Side-chain edits in a minibinder against a Mogibacterium IDEAL domain protein

Target, an IDEAL domain-containing protein from Mogibacterium (possibly one domain of it): MEKDIRQSITDYKMPRYICEILCNHYAKAFLDMTIICENDTYIFSYDKKNKRRLVYRELTEIDKLQLVLTLIMINDNNCQMLIGAERYLIEPELIYSVRNRTDYNSIGILFYPDTTMTPFNIKLIRFMDKIGTKNKKKAINCFELIKDELAKNEIYRAKSIAEKNLNRFLNEKVV

Starting 66-residue minibinder: VRYFGKSSPASDLGLPLMISVARLEAKKEVDEEEEKMTPEEREAAAAERFARLEAVVDELYALMRS

Folding the sequences together gives this model.
């Protein structure tokens, strides 16, 4: 990905209010963008500003847990703007960050339309599988518990597990 | 050809507020119905409600622009 990014998609239709929300940056988690729609073709132009693609090899297991919690919080906020997660991809290569941090205020998502309309819980499980965890007792138990709740579509329970474990880990000193 | 950009902010009671009000009204009515439902029925109803809200908001947005 470069400084200024363009994407195009054909045979896609998105409600106009979503385009307005995205382009006026009312959904703060997405990169700033402009949209040109001609016929059934959308052209997205993005401005990453001070964010860069997240570098996953530099993330600790605590960072990865924080990222999962952040994505759940972003989904909550986007749903408040009536933008369901089925509308956009959640993929490792589409996640941008300030200083490679994984907290809610540092993460930006490149909005890429999802023509399959896959629900959030499935997308997040697949995302978690792609970024993976090291085989350590603390980290492996937490991710598996979260994925188990997501598989049942118990998103609030998955969020609670992520929050409680993140707080526990942050209160411990890590070498 | 339509262009969407950061060219015009929504009005003072613009799009985000309109969405918030629509969601509150829809949720209030659904909460009363959901007391009678199984968990599976609630999930299906929530998905349908979300899709109907998309359609309603899209219509309201079109009227706001007219």
């Amino acid at each position: 990905m470069e400084k200024d990014i363009r994407q195009s998609i054909t045979d896609y239709k998105m409600p106009r209010y979503i385009c307005e929300i995205l382009c006026n940056h009312y959904a703060k988690a997405f990169l700033d963008m402009t949209i040109i729609c001609e016929n059934d073709t959308y052209i997205f132009s993005y401005d990453k500003k001070n964010k860069r693609r997240l570098v996953y090899r530099e993330l600790t297991e605590i960072d990865k847990l924080q990222l999962v919690l952040t994505l759940i919080m972003i989904n909550d906020n986007n749903c408040q703007m009536l933008i369901g997660a089925e509308r956009y991809l959640i993929e490792p290569e589409l996640i941008y960050s300030v200083r490679n941090r994984t907290d809610y205020n540092s993460i930006g998502i490149l909005f890429y339309p999802d023509t399959t309309m896959t629900p959030f819980n499935i997308k997040l499980i697949r995302f978690m599988d792609k970024i993976g965890t090291k085989n350590k007792k603390k980290a492996i138990n937490c991710f598996e518990l979260i994925k188990d709740e997501l598989a049942k579509n118990e998103i609030y329970r998955a969020k609670s597990i992520a929050e409680k474990n993140l707080n526990r880990f942050l209160n411990e000193k890590v070498v | 050809v339509r262009y969407f950009g950061k060219s015009s902010p929504a009005s003072d009671l613009g799009l985000p507020l309109m969405i918030s009000v629509a969601r509150l009204e829809a949720k209030k009515e659904v909460d009363e119905e959901e007391e009678k439902m199984t968990p599976e029925e609630r999930e299906a109803a929530a998905a349908e409600r979300f899709a109907r809200l998309e359609a309603v908001v899209d219509e309201l947005y079109a009227l706001m622009r007219s």

The site combined a target strand (Thr34 to Glu38), a helix bearing Arg16, Tyr17 and Glu20, and a largely nonpolar patch from Cys79 to Gly84. The binder paired its own short strand with the first and laid two helices across the rest. All structures and binding outcomes here were computed, not measured.

1. V1G removed the binder's N-terminal side chain, which had rested on target Glu38. Computed binding went down, and the mutant had no reliable pose. Glycine probably gave up that packing and loosened the start of the strand.

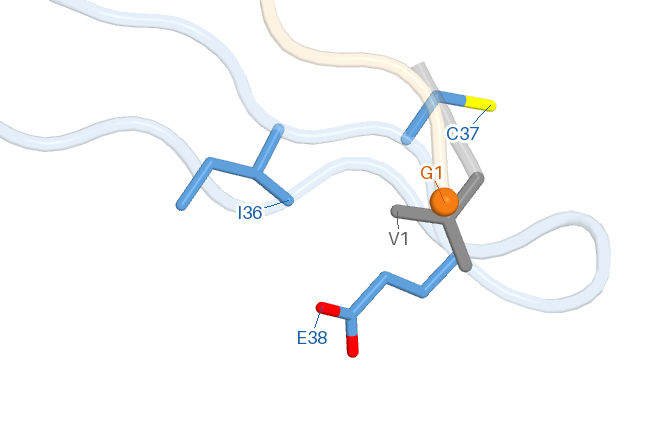
V1G beside target Ile36, Cys37 and Glu38, with the old side chain gray, the new one orange and target residues blue. Only one of the repeated predictions is pictured each time, with dashes for its possible hydrogen bonds; the text goes by what most predictions agree on, which may be fewer bonds.

2. G5I, I19M, E54M and V57I came together. Binder Gly5 had only grazed the target; the other three all touched target Tyr17, and Glu54 also formed a salt bridge with target Arg87. Predicted affinity decreased, and placement became uncertain. Losing the bridge may have contributed, but no edit was isolated.

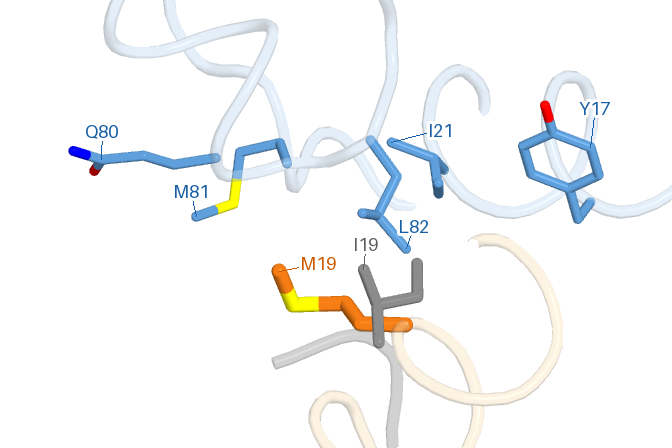
I19M among target Tyr17, Ile21, Met81 and Leu82.

3. V56E put a charge on the binder's second helix, where Val56 had made no lasting target contact. The mutant was inferior by the score and could not be placed with confidence. The contacts did not explain this.

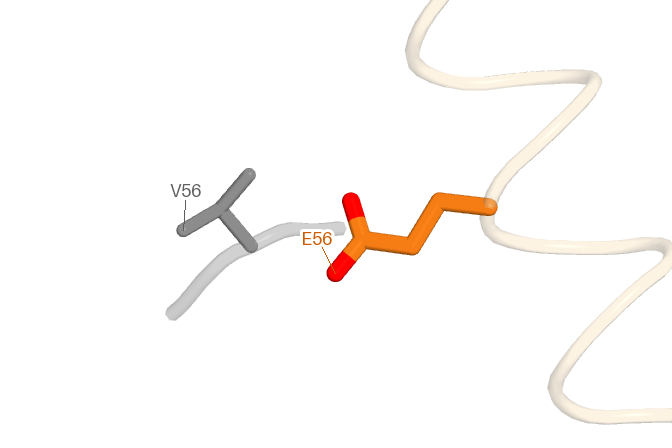
V56E overlaid on the earlier pose, with no target residue near enough to draw.

4. I19W and L53I changed binder residues that had lain against target Tyr17 and Met81, and against Leu82, respectively. This mutant was expected to be a weaker binder. No dependable pose emerged; either the bulky indole or the shifted branch point could have spoiled the fit.

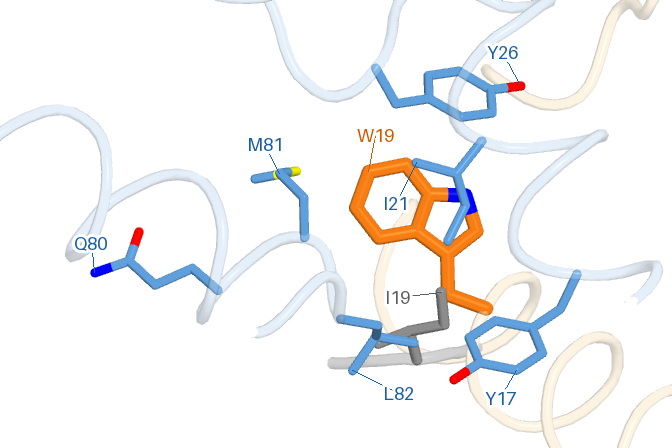
I19W with target Tyr17, Tyr26, Met81 and Leu82.

5. L15N replaced a binder leucine nestled against target Tyr17, Glu20 and Ile21. Computed binding fell, leaving the pose in doubt. A small polar amide was presumably a poor cover for the target's tyrosine ring and isoleucine.

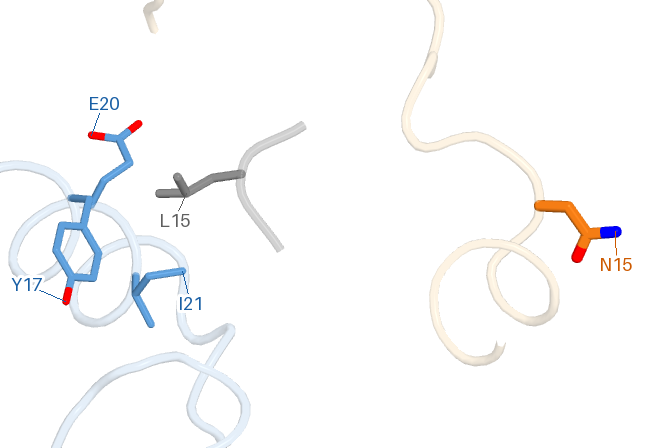
L15N overlaid on the earlier pose, near target Tyr17, Glu20 and Ile21.

6. D58E lengthened a binder acid that had touched target Pro15 and Tyr17 and hydrogen-bonded to the Arg16 backbone. Predicted affinity increased, and the mutant became the current lead. Glu58 kept those contacts, added packing against Arg16 and gained a hydrogen bond to the Tyr17 backbone. The extra methylene probably let the carboxylate reach both amides at the start of the target helix, a natural place for negative charge.

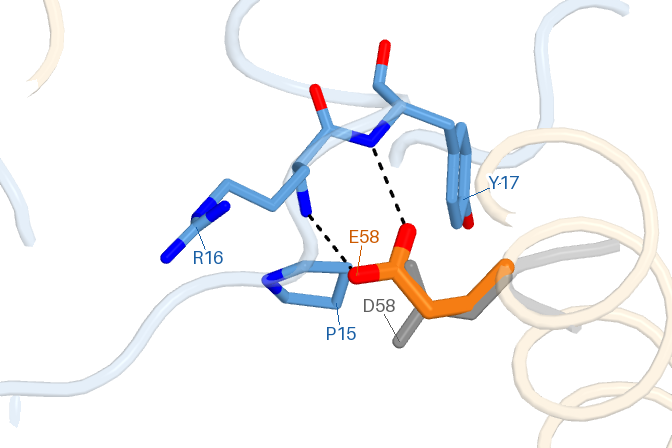
D58E beside target Pro15, Arg16 and Tyr17.

7. Y3P, L15N, F50Y and E54F were combined. The old binder residues had met, in order, target Thr34, the helix around Tyr17, the patch around Leu82, and Tyr17 and Arg87. Computed binding dropped sharply, with no trustworthy pose. L15N had already been unfavorable alone, and proline in a strand or the lost salt bridge may have added to the cost.

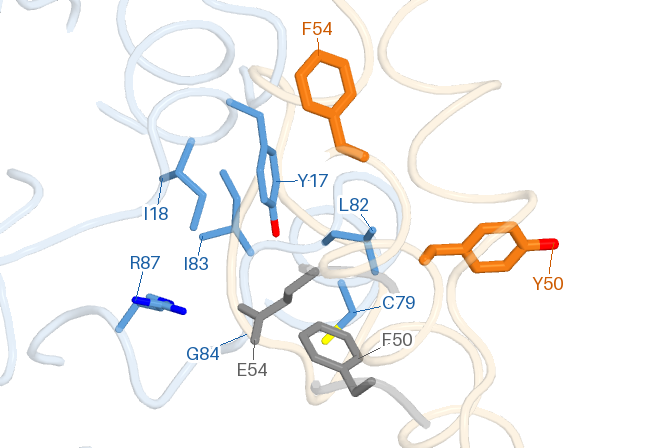
F50Y and E54F overlaid on the earlier pose, near target Tyr17, Cys79, Leu82, Gly84 and Arg87.

8. F50L exchanged a binder ring that had covered target Cys79, Leu82 and Gly84 for an aliphatic side chain. The mutant was far inferior by the score, and its position was unresolved. Leucine is also hydrophobic, so size and shape probably mattered: a flat ring can lie close over a glycine.

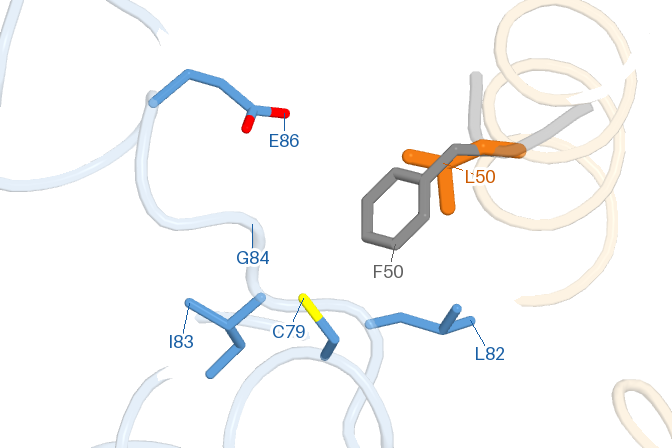
F50L facing target Cys79, Leu82 and Gly84.

9. Y61R replaced a binder tyrosine that had packed against target Arg16, Tyr17 and Glu20 while hydrogen-bonding to Glu20. Predicted affinity decreased steeply, and no convincing pose remained. Arginine might have paired with Glu20, but it likely lost the ring's packing and brought positive charge near Arg16.

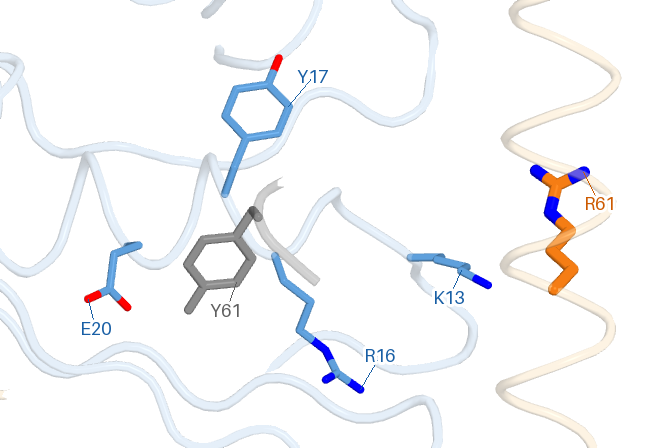
Y61R overlaid on the earlier pose, near target Arg16, Tyr17 and Glu20.

10. S8M, R23L, L53V and E58V followed. Binder Ser8 had no steady partner, Arg23 and Leu53 both touched target Leu82, and Glu58 held the backbone of target Arg16 and Tyr17. The mutant was expected to be a much weaker binder. Its pose was unreliable, and although valine cannot make the glutamate's hydrogen bonds, the other edits may have shared the blame.

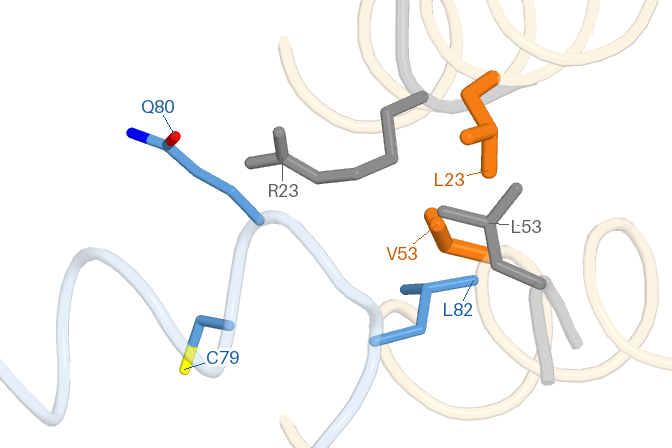
R23L and L53V overlaid on the earlier pose, near target Cys79, Gln80 and Leu82.

11. D12A trimmed a binder loop residue with no consistent target contact. Computed binding was essentially unchanged, so the edit was not kept. Ala12 touched target Tyr26 and hydrogen-bonded to it through the backbone, while binder Ile19 lost contact with target Tyr17, perhaps an even trade.

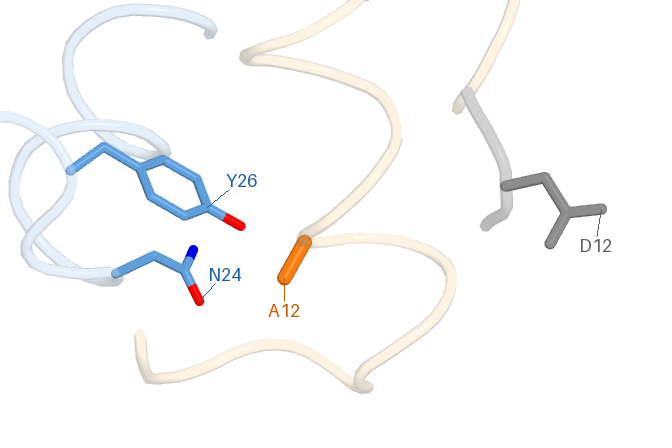
D12A near target Asn24 and Tyr26, with the old binder overlaid on the new pose.

12. R2E and G5K were made together. Binder Arg2 had paired its backbone with target Cys37 but sat near the like charge of target Arg16; Gly5 had brushed target Cys23, Asn24 and Thr34. The mutant was superior by the score and became the current lead. Glu2 kept the strand pairing and formed a salt bridge with Arg16, whereas Lys5 remained peripheral. Turning repulsion into attraction was the likeliest explanation, though neither edit was tested alone.

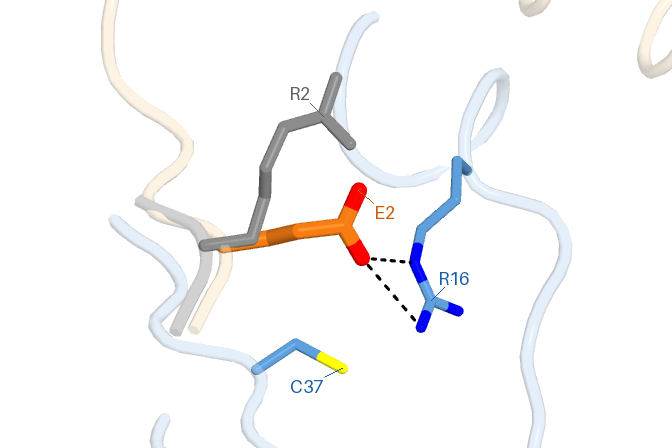
R2E beside target Arg16 and Cys37.

13. E2D, D12T, F50W and L53P came next. Binder Glu2 had bridged to target Arg16, Asp12 by now hydrogen-bonded to target Tyr26, and Phe50 and Leu53 shared target Leu82. Computed binding went down heavily, without a credible pose. Proline within a helix was an obvious suspect, but the shorter acid or larger ring could also have hurt.

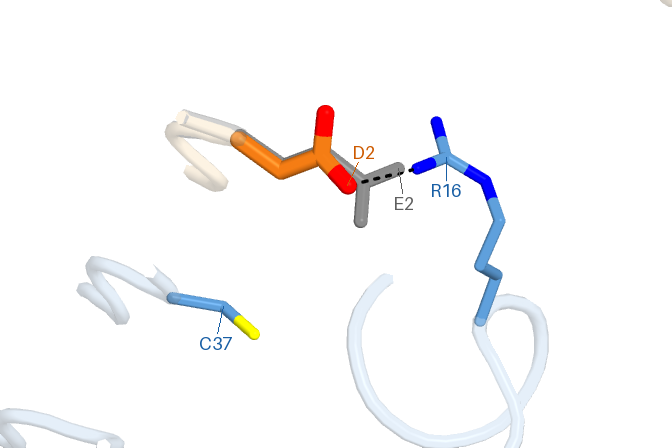
E2D with target Arg16 and Cys37.

14. D12A, L13I, A22L and E43K were introduced at once. Binder Asp12 and Glu43 had hydrogen-bonded to target Tyr26 and Asn153, respectively; Leu13 had skimmed target Glu20, and Ala22 had no regular contact. Predicted affinity increased, and all four edits passed into the current lead. Lys43 bonded to the Asn153 backbone and formed a salt bridge with target Glu154, while the other three made slight contact or none. The new charge pair plausibly drove the gain, but it was not isolated.

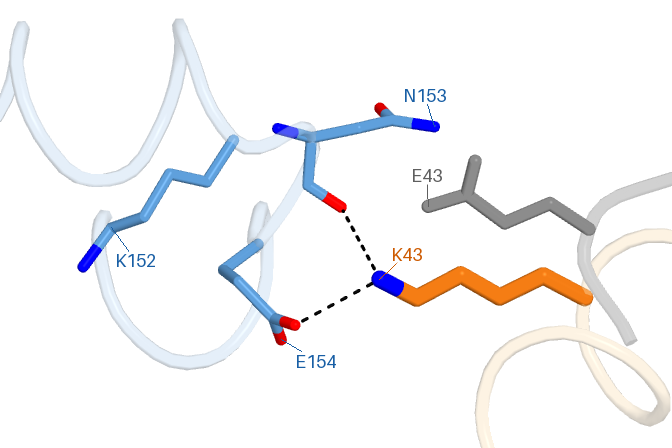
E43K beside target Lys152, Asn153 and Glu154.

15. F4V and P16V altered two nonpolar contacts. Binder Phe4 had packed against target Arg16, Cys19, Cys23 and Ile35, with backbone pairing to Ile35, and Pro16 against target Tyr26 and Met81. The mutant was far inferior by the score. Val4 only grazed the target strand and lost the pairing, Val16 kept just Tyr26, and binder Glu2 no longer packed against Arg16. New contacts from binder Lys6 and Ser11 apparently could not offset these losses.

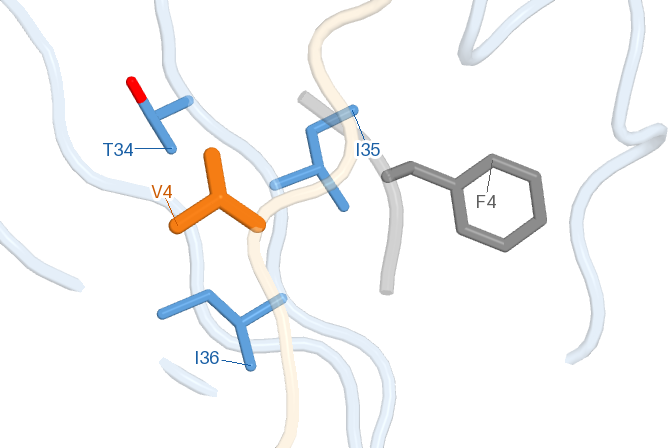
F4V near target Thr34, Ile35 and Ile36, with the old binder overlaid on the new pose.

16. T38S removed a methyl group from a binder loop residue that had no stable target contact. Predicted affinity held about level, and the current lead stayed. Ser38 likewise found no partner, which probably explained the indifference.

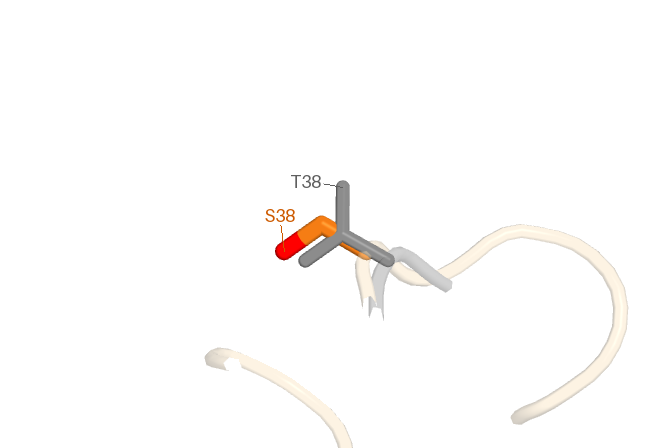
T38S, with no target residue near enough to draw.

17. Y3Q and E58L replaced binder Tyr3, now resting on target Ile36, and Glu58, bonded to the backbone of target Arg16 and Tyr17. Computed binding plunged, and the pose was uncertain. Leucine, like valine earlier, could not accept those hydrogen bonds, though the loss of the tyrosine ring may also have counted.

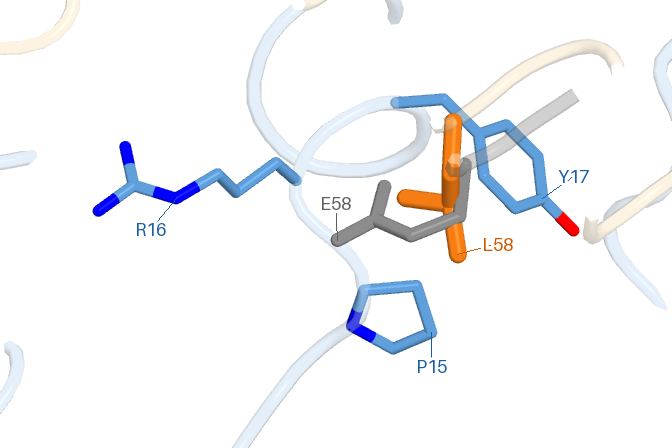
E58L beside target Pro15, Arg16 and Tyr17.

18. F4L, R23T, V57L and Y61L were combined. Binder Phe4 had lain between the target's helix and strand, Arg23 on target Gln80 and Leu82, Val57 on Tyr17 and Leu82, and Tyr61 on Arg16, Tyr17 and Glu20. A much weaker binder was expected, and no firm pose was found. Removing two aromatic rings was a plausible cause, although the effects could not be separated.

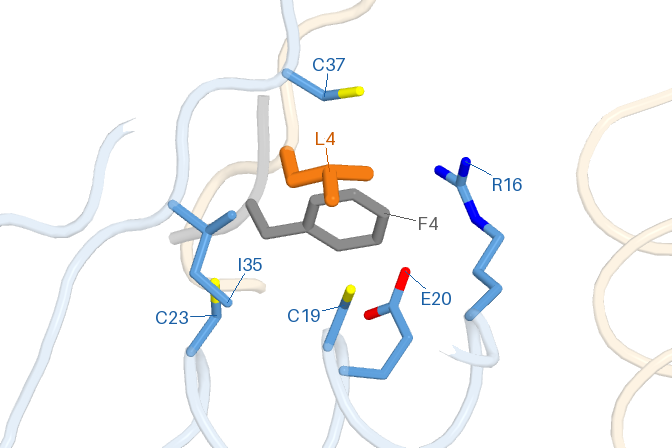
F4L among target Arg16, Cys19, Cys23 and Ile35.

The best design overall was mutant 14, carrying R2E, G5K, D12A, L13I, A22L, E43K and D58E. It was expected to be a far stronger binder than the starting design, and its interface was predicted with confidence.

Final sequence: VEYFKKSSPASAIGLPLMISVLRLEAKKEVDEEEEKMTPEERKAAAAERFARLEAVVEELYALMRS

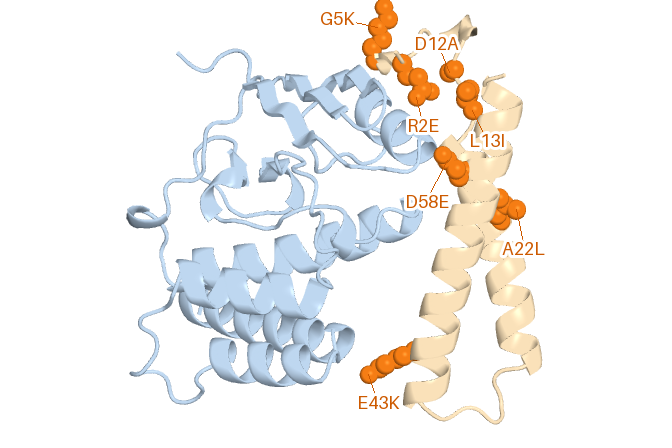
The final complex, with the target pale blue, the binder pale orange and side chains that differ from the start as orange spheres.

The predictions favored a binder with a close-fitting nonpolar center and well-placed charges around it. Single edits supported valine over glycine at binder position 1, leucine at 15 against target Tyr17, phenylalanine at 50 over target Cys79, Leu82 and Gly84, and tyrosine at 61 beside target Glu20. They also favored glutamate over aspartate at 58, where it reached the backbone of target Arg16 and Tyr17.

Combined edits suggested, less firmly, phenylalanine at binder position 4, an acid at 2 facing target Arg16, and lysine at 43 facing target Glu154. Binder Ile19, Leu53 and Val57 completed the packing around target Leu82, and Glu54 paired with target Arg87. The predictions argued against shrinking the aromatic residues, making position 15 polar or putting an acid at 56. More tentatively, they disfavored positive charge near target Arg16, nonpolar residues at 58, and new prolines in the binder's strand or helices.